Interviewer: How does a small protein grip a patch where nonpolar side chains lie among charged ones, which are costly to pull out of water? That is the problem on this target, a response regulator transcription factor from Actinomycetota.

The target sequence is: MPSLRALVCDDYSMVRETIRPLLVEAGFEIIREATLATEAISLAELTQPDVIVLDLSLPGMSGLQAIPILKLVSPRSTVIVFSAYDIWRDACVDAGASTYVDKGDLEALSDVLCRVATKGPVGRITP

The starting minibinder is: SLKELFREFKESGLTEEGKDKLIEEATKILEEAIKEEGDEERRRVFEYLLIGIKFVAERLVKKAQQ

Predicted structure:
Amino acid sequence: MPSLRALVCDDYSMVRETIRPLLVEAGFEIIREATLATEAISLAELTQPDVIVLDLSLPGMSGLQAIPILKLVSPRSTVIVFSAYDIWRDACVDAGASTYVDKGDLEALSDVLCRVATKGPVGRITP
Amino acid sequence: SLKELFREFKESGLTEEGKDKLIEEATKILEEAIKEEGDEERRRVFEYLLIGIKFVAERLVKKAQQ
Repeated sequence: MPSLRALVCDDYSMVRETIRPLLVEAGFEIIREATLATEAISLAELTQPDVIVLDLSLPGMSGLQAIPILKLVSPRSTVIVFSAYDIWRDACVDAGASTYVDKGDLEALSDVLCRVATKGPVGRITP
Repeated sequence: SLKELFREFKESGLTEEGKDKLIEEATKILEEAIKEEGDEERRRVFEYLLIGIKFVAERLVKKAQQ
């Protein structure tokens, strides 16, 4: 199977550092990090990650604004919004996010990451 | 840094002793960050991480034992 790729976009290094072990545990072998939504968009286009863990409260372009652009440049990526602001849950899903996870619930994040990792490459044909 | 603490934890074999050390050191880092943080949102995120670090460390030990 091809290596699983993840992108984490959050401007707080301690959040990214806490999430990284969960990504490794779930089976993501290639992990990229961004602190700006524009950087995340460029990296997503370049690397076509399987999962994007996206914060909403980013300097400059917000994470909410980034969601439809991420889906455009990397349409196969699972976009997980990881935020402390539950009020934006419905707006994120409407914008194209696959799911919303509250930053207070790392167990939920771990569960979603494991589900993404077990889906395998899109388009695989088995006889 | 938290990144360095997790690296040391992994390199030490993901043991119960390593877990306790990671949690102790990560707690010190996060409690200091919470204490010095004036922004309520950022302080709340750090408080979430303080709880989450224990979950992450415990999960890594449990998986290593399987």

Designer: Every structure and outcome here is a computed prediction, with no experimental measurement behind it. The binder's third helix makes most of the starting contacts, helped by its first.

Interviewer: What does G52N+F55W do in the third helix?

Designer: G52 only grazes target L106, while F55 lies against target L106, E107 and S110. The variant ranks far better, and both replacements are kept. N52 rests on target L106 and hydrogen-bonds to its backbone and that of G104, while W55 also reaches target L22. Either could help, and this variant cannot separate them.

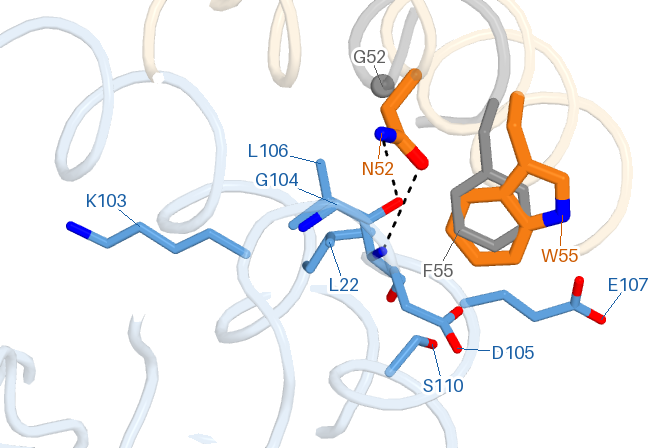
G52N+F55W near target L22, G104, L106, E107 and S110, with old side chains gray, new ones orange and target residues blue. Here and below, any dashes link polar atoms that lie close in one sampled model; only those that persist from model to model count as bonds in the text.

Interviewer: And V45D, on the same helix?

Designer: V45 sits against target Y12 and K103. Predicted binding is greatly reduced, so valine stays. D45 forms a salt bridge with K103 but leaves Y12, and binder A33 and F46 lose target M14. In this setting, the charge pair probably cannot repay the lost packing.

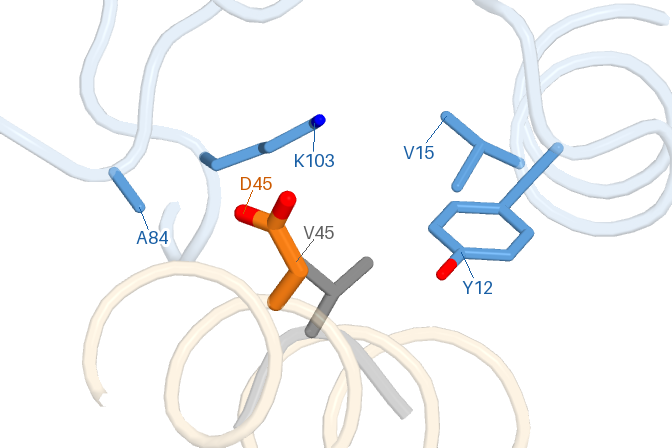
V45D with target Y12, V15, A84 and K103.

Interviewer: What about K3E+I23V+R42K, one replacement in each helix?

Designer: K3 touches target E17, R42 touches target Y12, and I23 has no consistent partner. This ranks higher and becomes the best design so far. E3 and K42 keep the same neighbors, and V23 stays off the interface. The contacts don't explain the gain, especially as E3 puts negative charge beside E17.

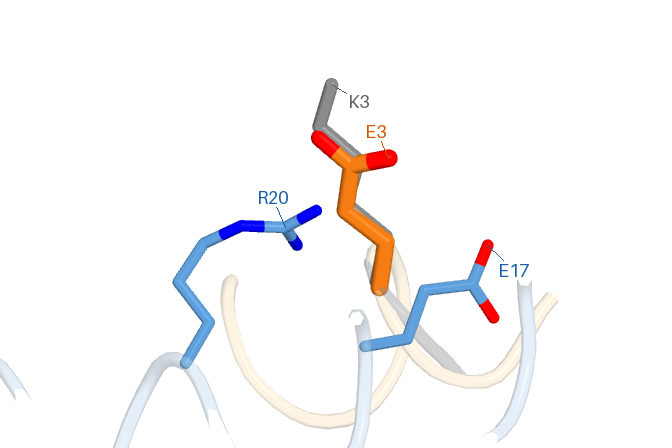
K3E with target E17 and R20.

Interviewer: How does V45D fare on that background?

Designer: The valine still lies against target Y12 and K103. The variant ranks far lower and is dropped. It cannot be placed reliably on the target, perhaps because burying a carboxylate here costs too much.

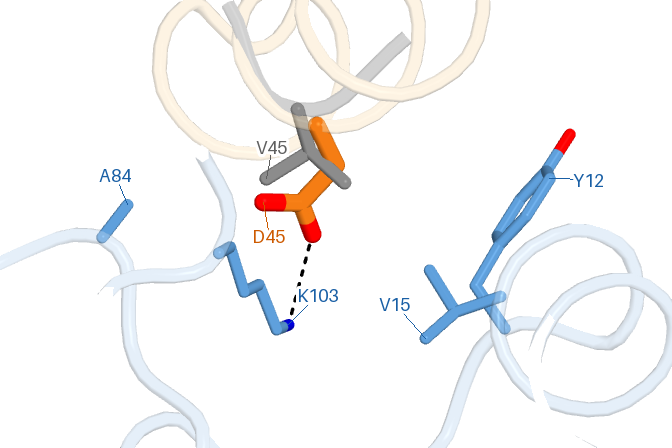
V45D beside target Y12, V15, A84 and K103.

Interviewer: What happens with L22F in the binder's second helix?

Designer: That leucine makes no lasting contact with the target. The variant ranks far worse, so leucine remains. Phenylalanine makes none either, and I can only infer that its bulk disturbs the binder's own fold.

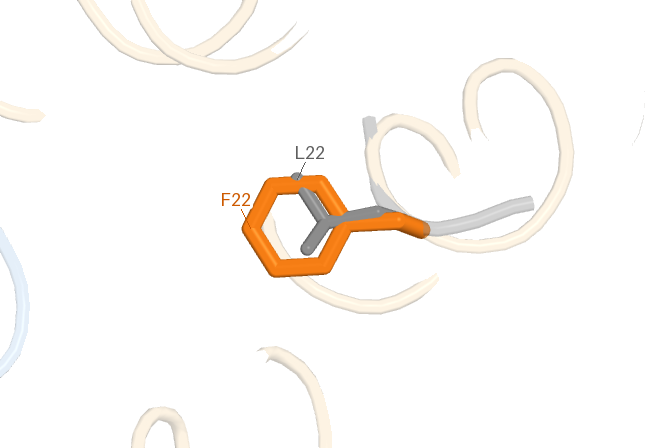
L22F in the binder, with no target residue near enough to draw.

Interviewer: And I53P in the third helix?

Designer: I53 just brushes target T18. Predicted binding falls sharply, and isoleucine is retained. No dependable binding arrangement emerges. Proline lacks the backbone hydrogen that a helix uses for bonding, so it probably distorts the main binding helix.

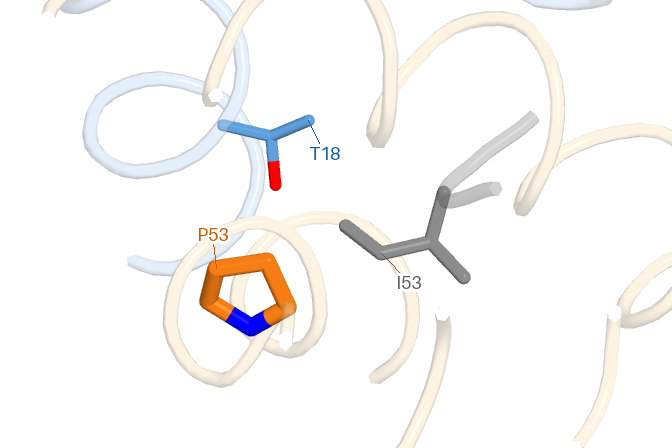
I53P laid onto the earlier design's pose, with target T18.

Interviewer: What does F6Y do in the first helix?

Designer: F6 rests on target P21. Tyrosine ranks far lower and is not kept. The binder's position becomes uncertain. The only addition is a hydroxyl, which may land somewhere too tight or too nonpolar for it.

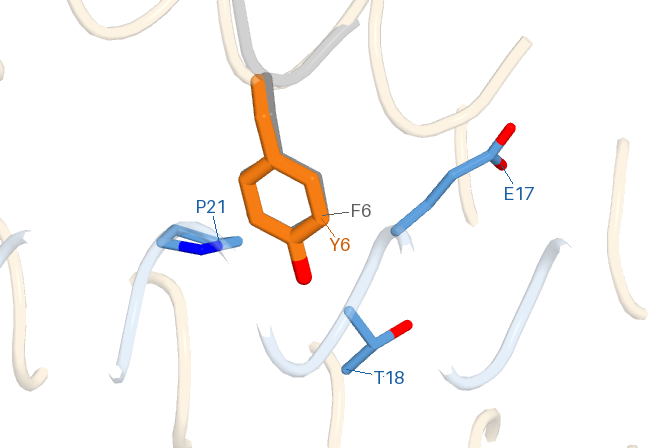
F6Y with target E17, T18 and P21.

Interviewer: What about W55F, restoring the starting residue?

Designer: W55 spans target L22, L106, E107 and S110. The variant ranks worse, so tryptophan stays. F55 no longer reaches target L22, and binder K63 loses its salt bridge to target E25. This isolates a benefit of tryptophan, plausibly from its broader ring, although the share due to N52 remains unknown.

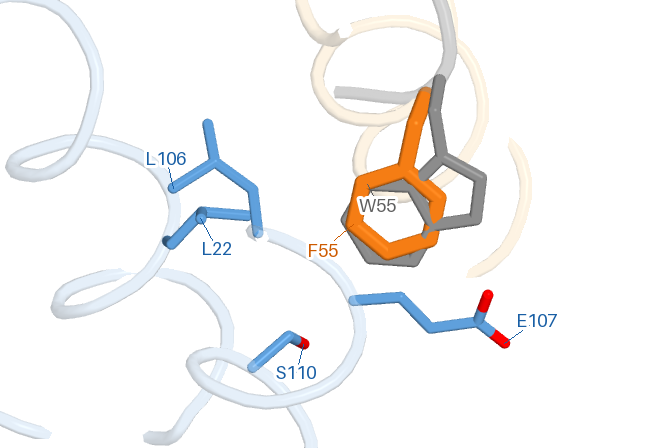
W55F with target L22, L106, E107 and S110.

Interviewer: And F46A, also in the third helix?

Designer: F46 leans on target M14. Predicted binding is improved, making this the best design so far. A46 only skims target Y12, and binder E41 now lies near the like-charged target D55. Neither explains the gain. Removing the ring may relieve crowding.

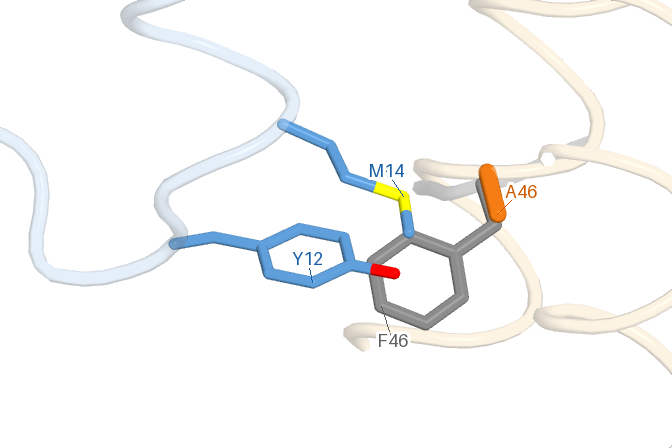
F46A with target Y12 and M14.

Interviewer: How does L2G+V45N compare?

Designer: L2, in the first helix, touches target M14 and E17, with a backbone hydrogen bond to E17. V45 touches target Y12 and K103. The pair ranks far worse and is discarded, with no trustworthy placement. Both replacements remove nonpolar surface, and glycine may loosen the helix, so either could be responsible.

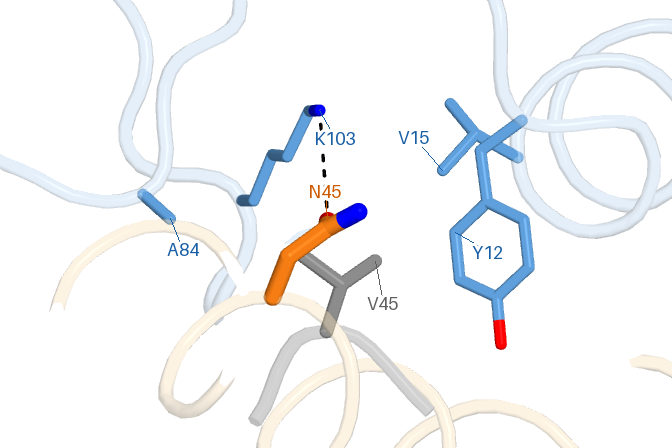
V45N with target Y12, V15, A84 and K103.

Interviewer: What about K63H, near the end of the third helix?

Designer: K63 lies alongside target E25. Predicted binding is essentially unchanged, and lysine stays. H63 keeps that contact and hydrogen-bonds to E25's side chain and backbone. Such bonds may do little more than replace bonds to water.

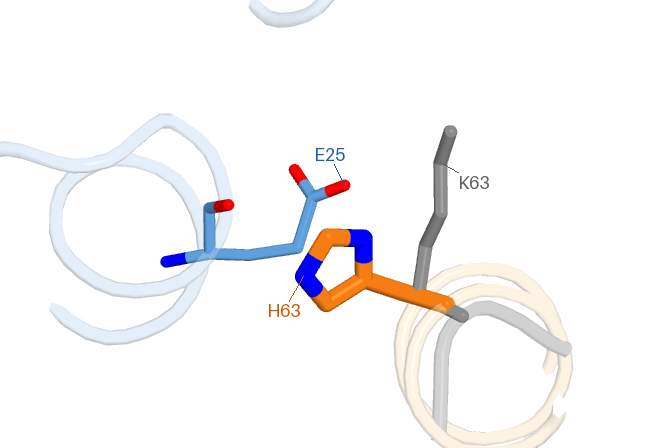
K63H with target E25.

Interviewer: And K42I, toward that helix's other end?

Designer: K42 rests against target Y12. The variant ranks much lower and is set aside. Its contacts cannot be read with confidence. Arginine and lysine both lie against that ring, suggesting that length, flexibility or positive charge matters, which branched isoleucine would not supply.

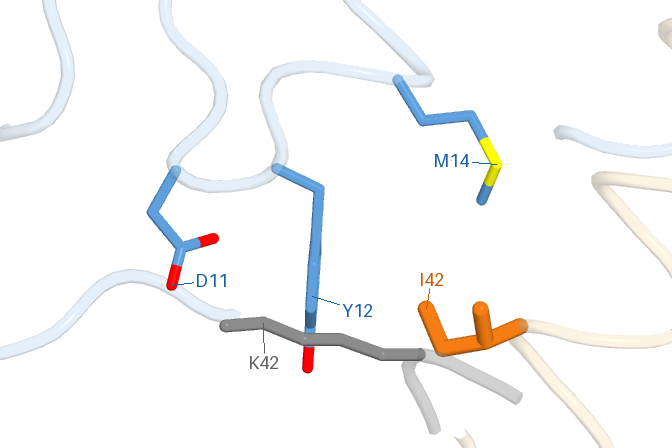
K42I with target D11, Y12 and M14.

Interviewer: What comes of L2D+L49V?

Designer: L2 contacts target M14 and E17, while L49, midway along the third helix, covers target M14, V15 and T18. Predicted binding is strongly reduced, so both leucines remain. No reliable complex results. Aspartate might repel E17 and valine might fall short of the nonpolar patch, but their effects are not separated.

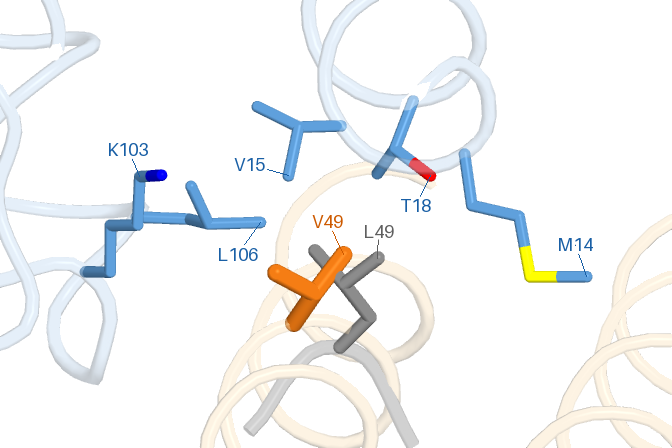
L49V laid onto the earlier design's pose, with target M14, V15 and T18.

Interviewer: What does V45Y do?

Designer: V45 contacts target Y12 and K103, as before. Tyrosine ranks far worse and is not adopted. It keeps both partners, adds target M14, V15 and F82, and hydrogen-bonds to target T18. However, binder L49 loses M14 and V15, and binder Y48 loses K103. The ring seems to gain its contacts by displacing its neighbors.

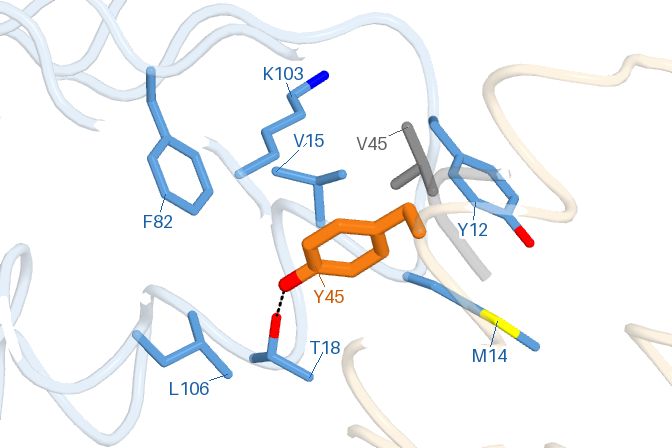
V45Y with target Y12, M14, V15, T18, F82 and K103.

Interviewer: And V56A, further along that helix?

Designer: V56 nestles against target L22 and L106. Alanine ranks far lower, so valine is retained. The binding arrangement becomes doubtful, and a lone methyl probably leaves a gap beside those leucines.

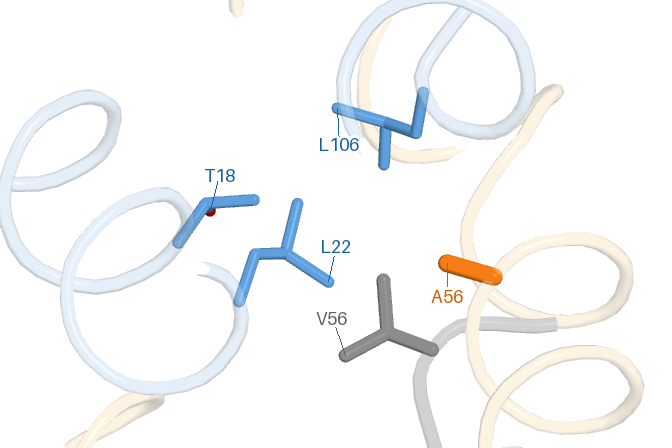
V56A with target T18, L22 and L106.

Interviewer: How about S1T+E3V+I29V?

Designer: S1, at the binder's tip, grazes target E17. E3 touches E17 and by now forms a salt bridge with target R20, while I29 in the second helix grazes target M14. The variant ranks lower, and none of it is kept. T1 changes little, V3 lacks the salt bridge, and V29 meets M14 more fully. Binder A33 loses M14, and binder V56 loses target L106. The missing bridge may matter, but no replacement is isolated.

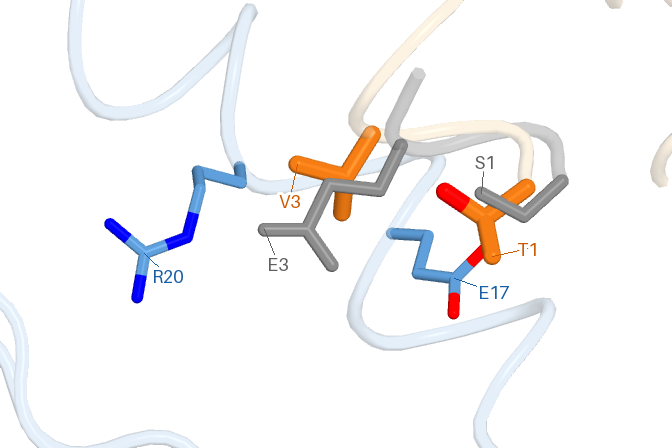
S1T+E3V with target E17 and R20.

Interviewer: What does V45D do in the best design so far?

Designer: V45 again starts against target Y12 and K103. This time the variant ranks better and is carried forward. D45 forms a salt bridge with K103 while touching target Y12 and V15, despite lying near the acidic target D10 and D55. Binder I29 gains target M14, binder R44 gains target A84, and binder E41 is no longer close to D55. Only F46A distinguishes this from the previous V45D variant, so the smaller neighbor probably lets aspartate pair with K103 without sacrificing packing.

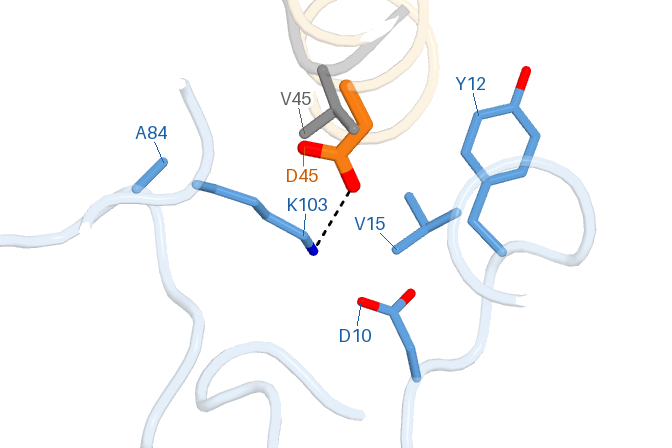
V45D with target D10, Y12, V15, A84 and K103.

Interviewer: Which design ranks highest overall?

Designer: That one, carrying K3E+I23V+R42K+V45D+F46A+G52N+F55W. It ranks far better than the start, and its interface is predicted with confidence.

Its sequence is: SLEELFREFKESGLTEEGKDKLVEEATKILEEAIKEEGDEEKRRDAEYLLINIKWVAERLVKKAQQ

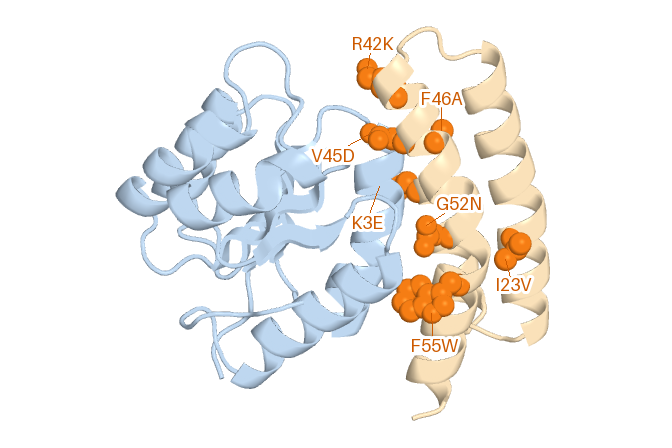
The final complex, with the target pale blue, the binder pale orange and side chains that differ from the start as orange spheres.

Interviewer: What does this target want from a binder?

Designer: The predictions favor an unbroken third helix with a nonpolar center: binder L49 on target M14, V15 and T18, binder V56 on target L22 and L106, and tryptophan over phenylalanine at 55. From the first helix, binder L2 and F6 cover target M14 and P21.

Around these, the favored design has polar partners. Binder N52 bonds to the target backbone at G104 and L106, binder E41 to target S57 and Y85, and binder R59 and K63 pair with target E25. A long, basic side chain at binder 42 suits target Y12. Aspartate at binder 45, facing target K103, is favored with alanine at 46 but strongly disfavored with phenylalanine there.

The predictions argue against proline at binder 53, tyrosine at 6 or 45, isoleucine at 42, alanine at 56 and phenylalanine at 22. They favor side chains that fit alongside their neighbors over ones that simply touch more of the target.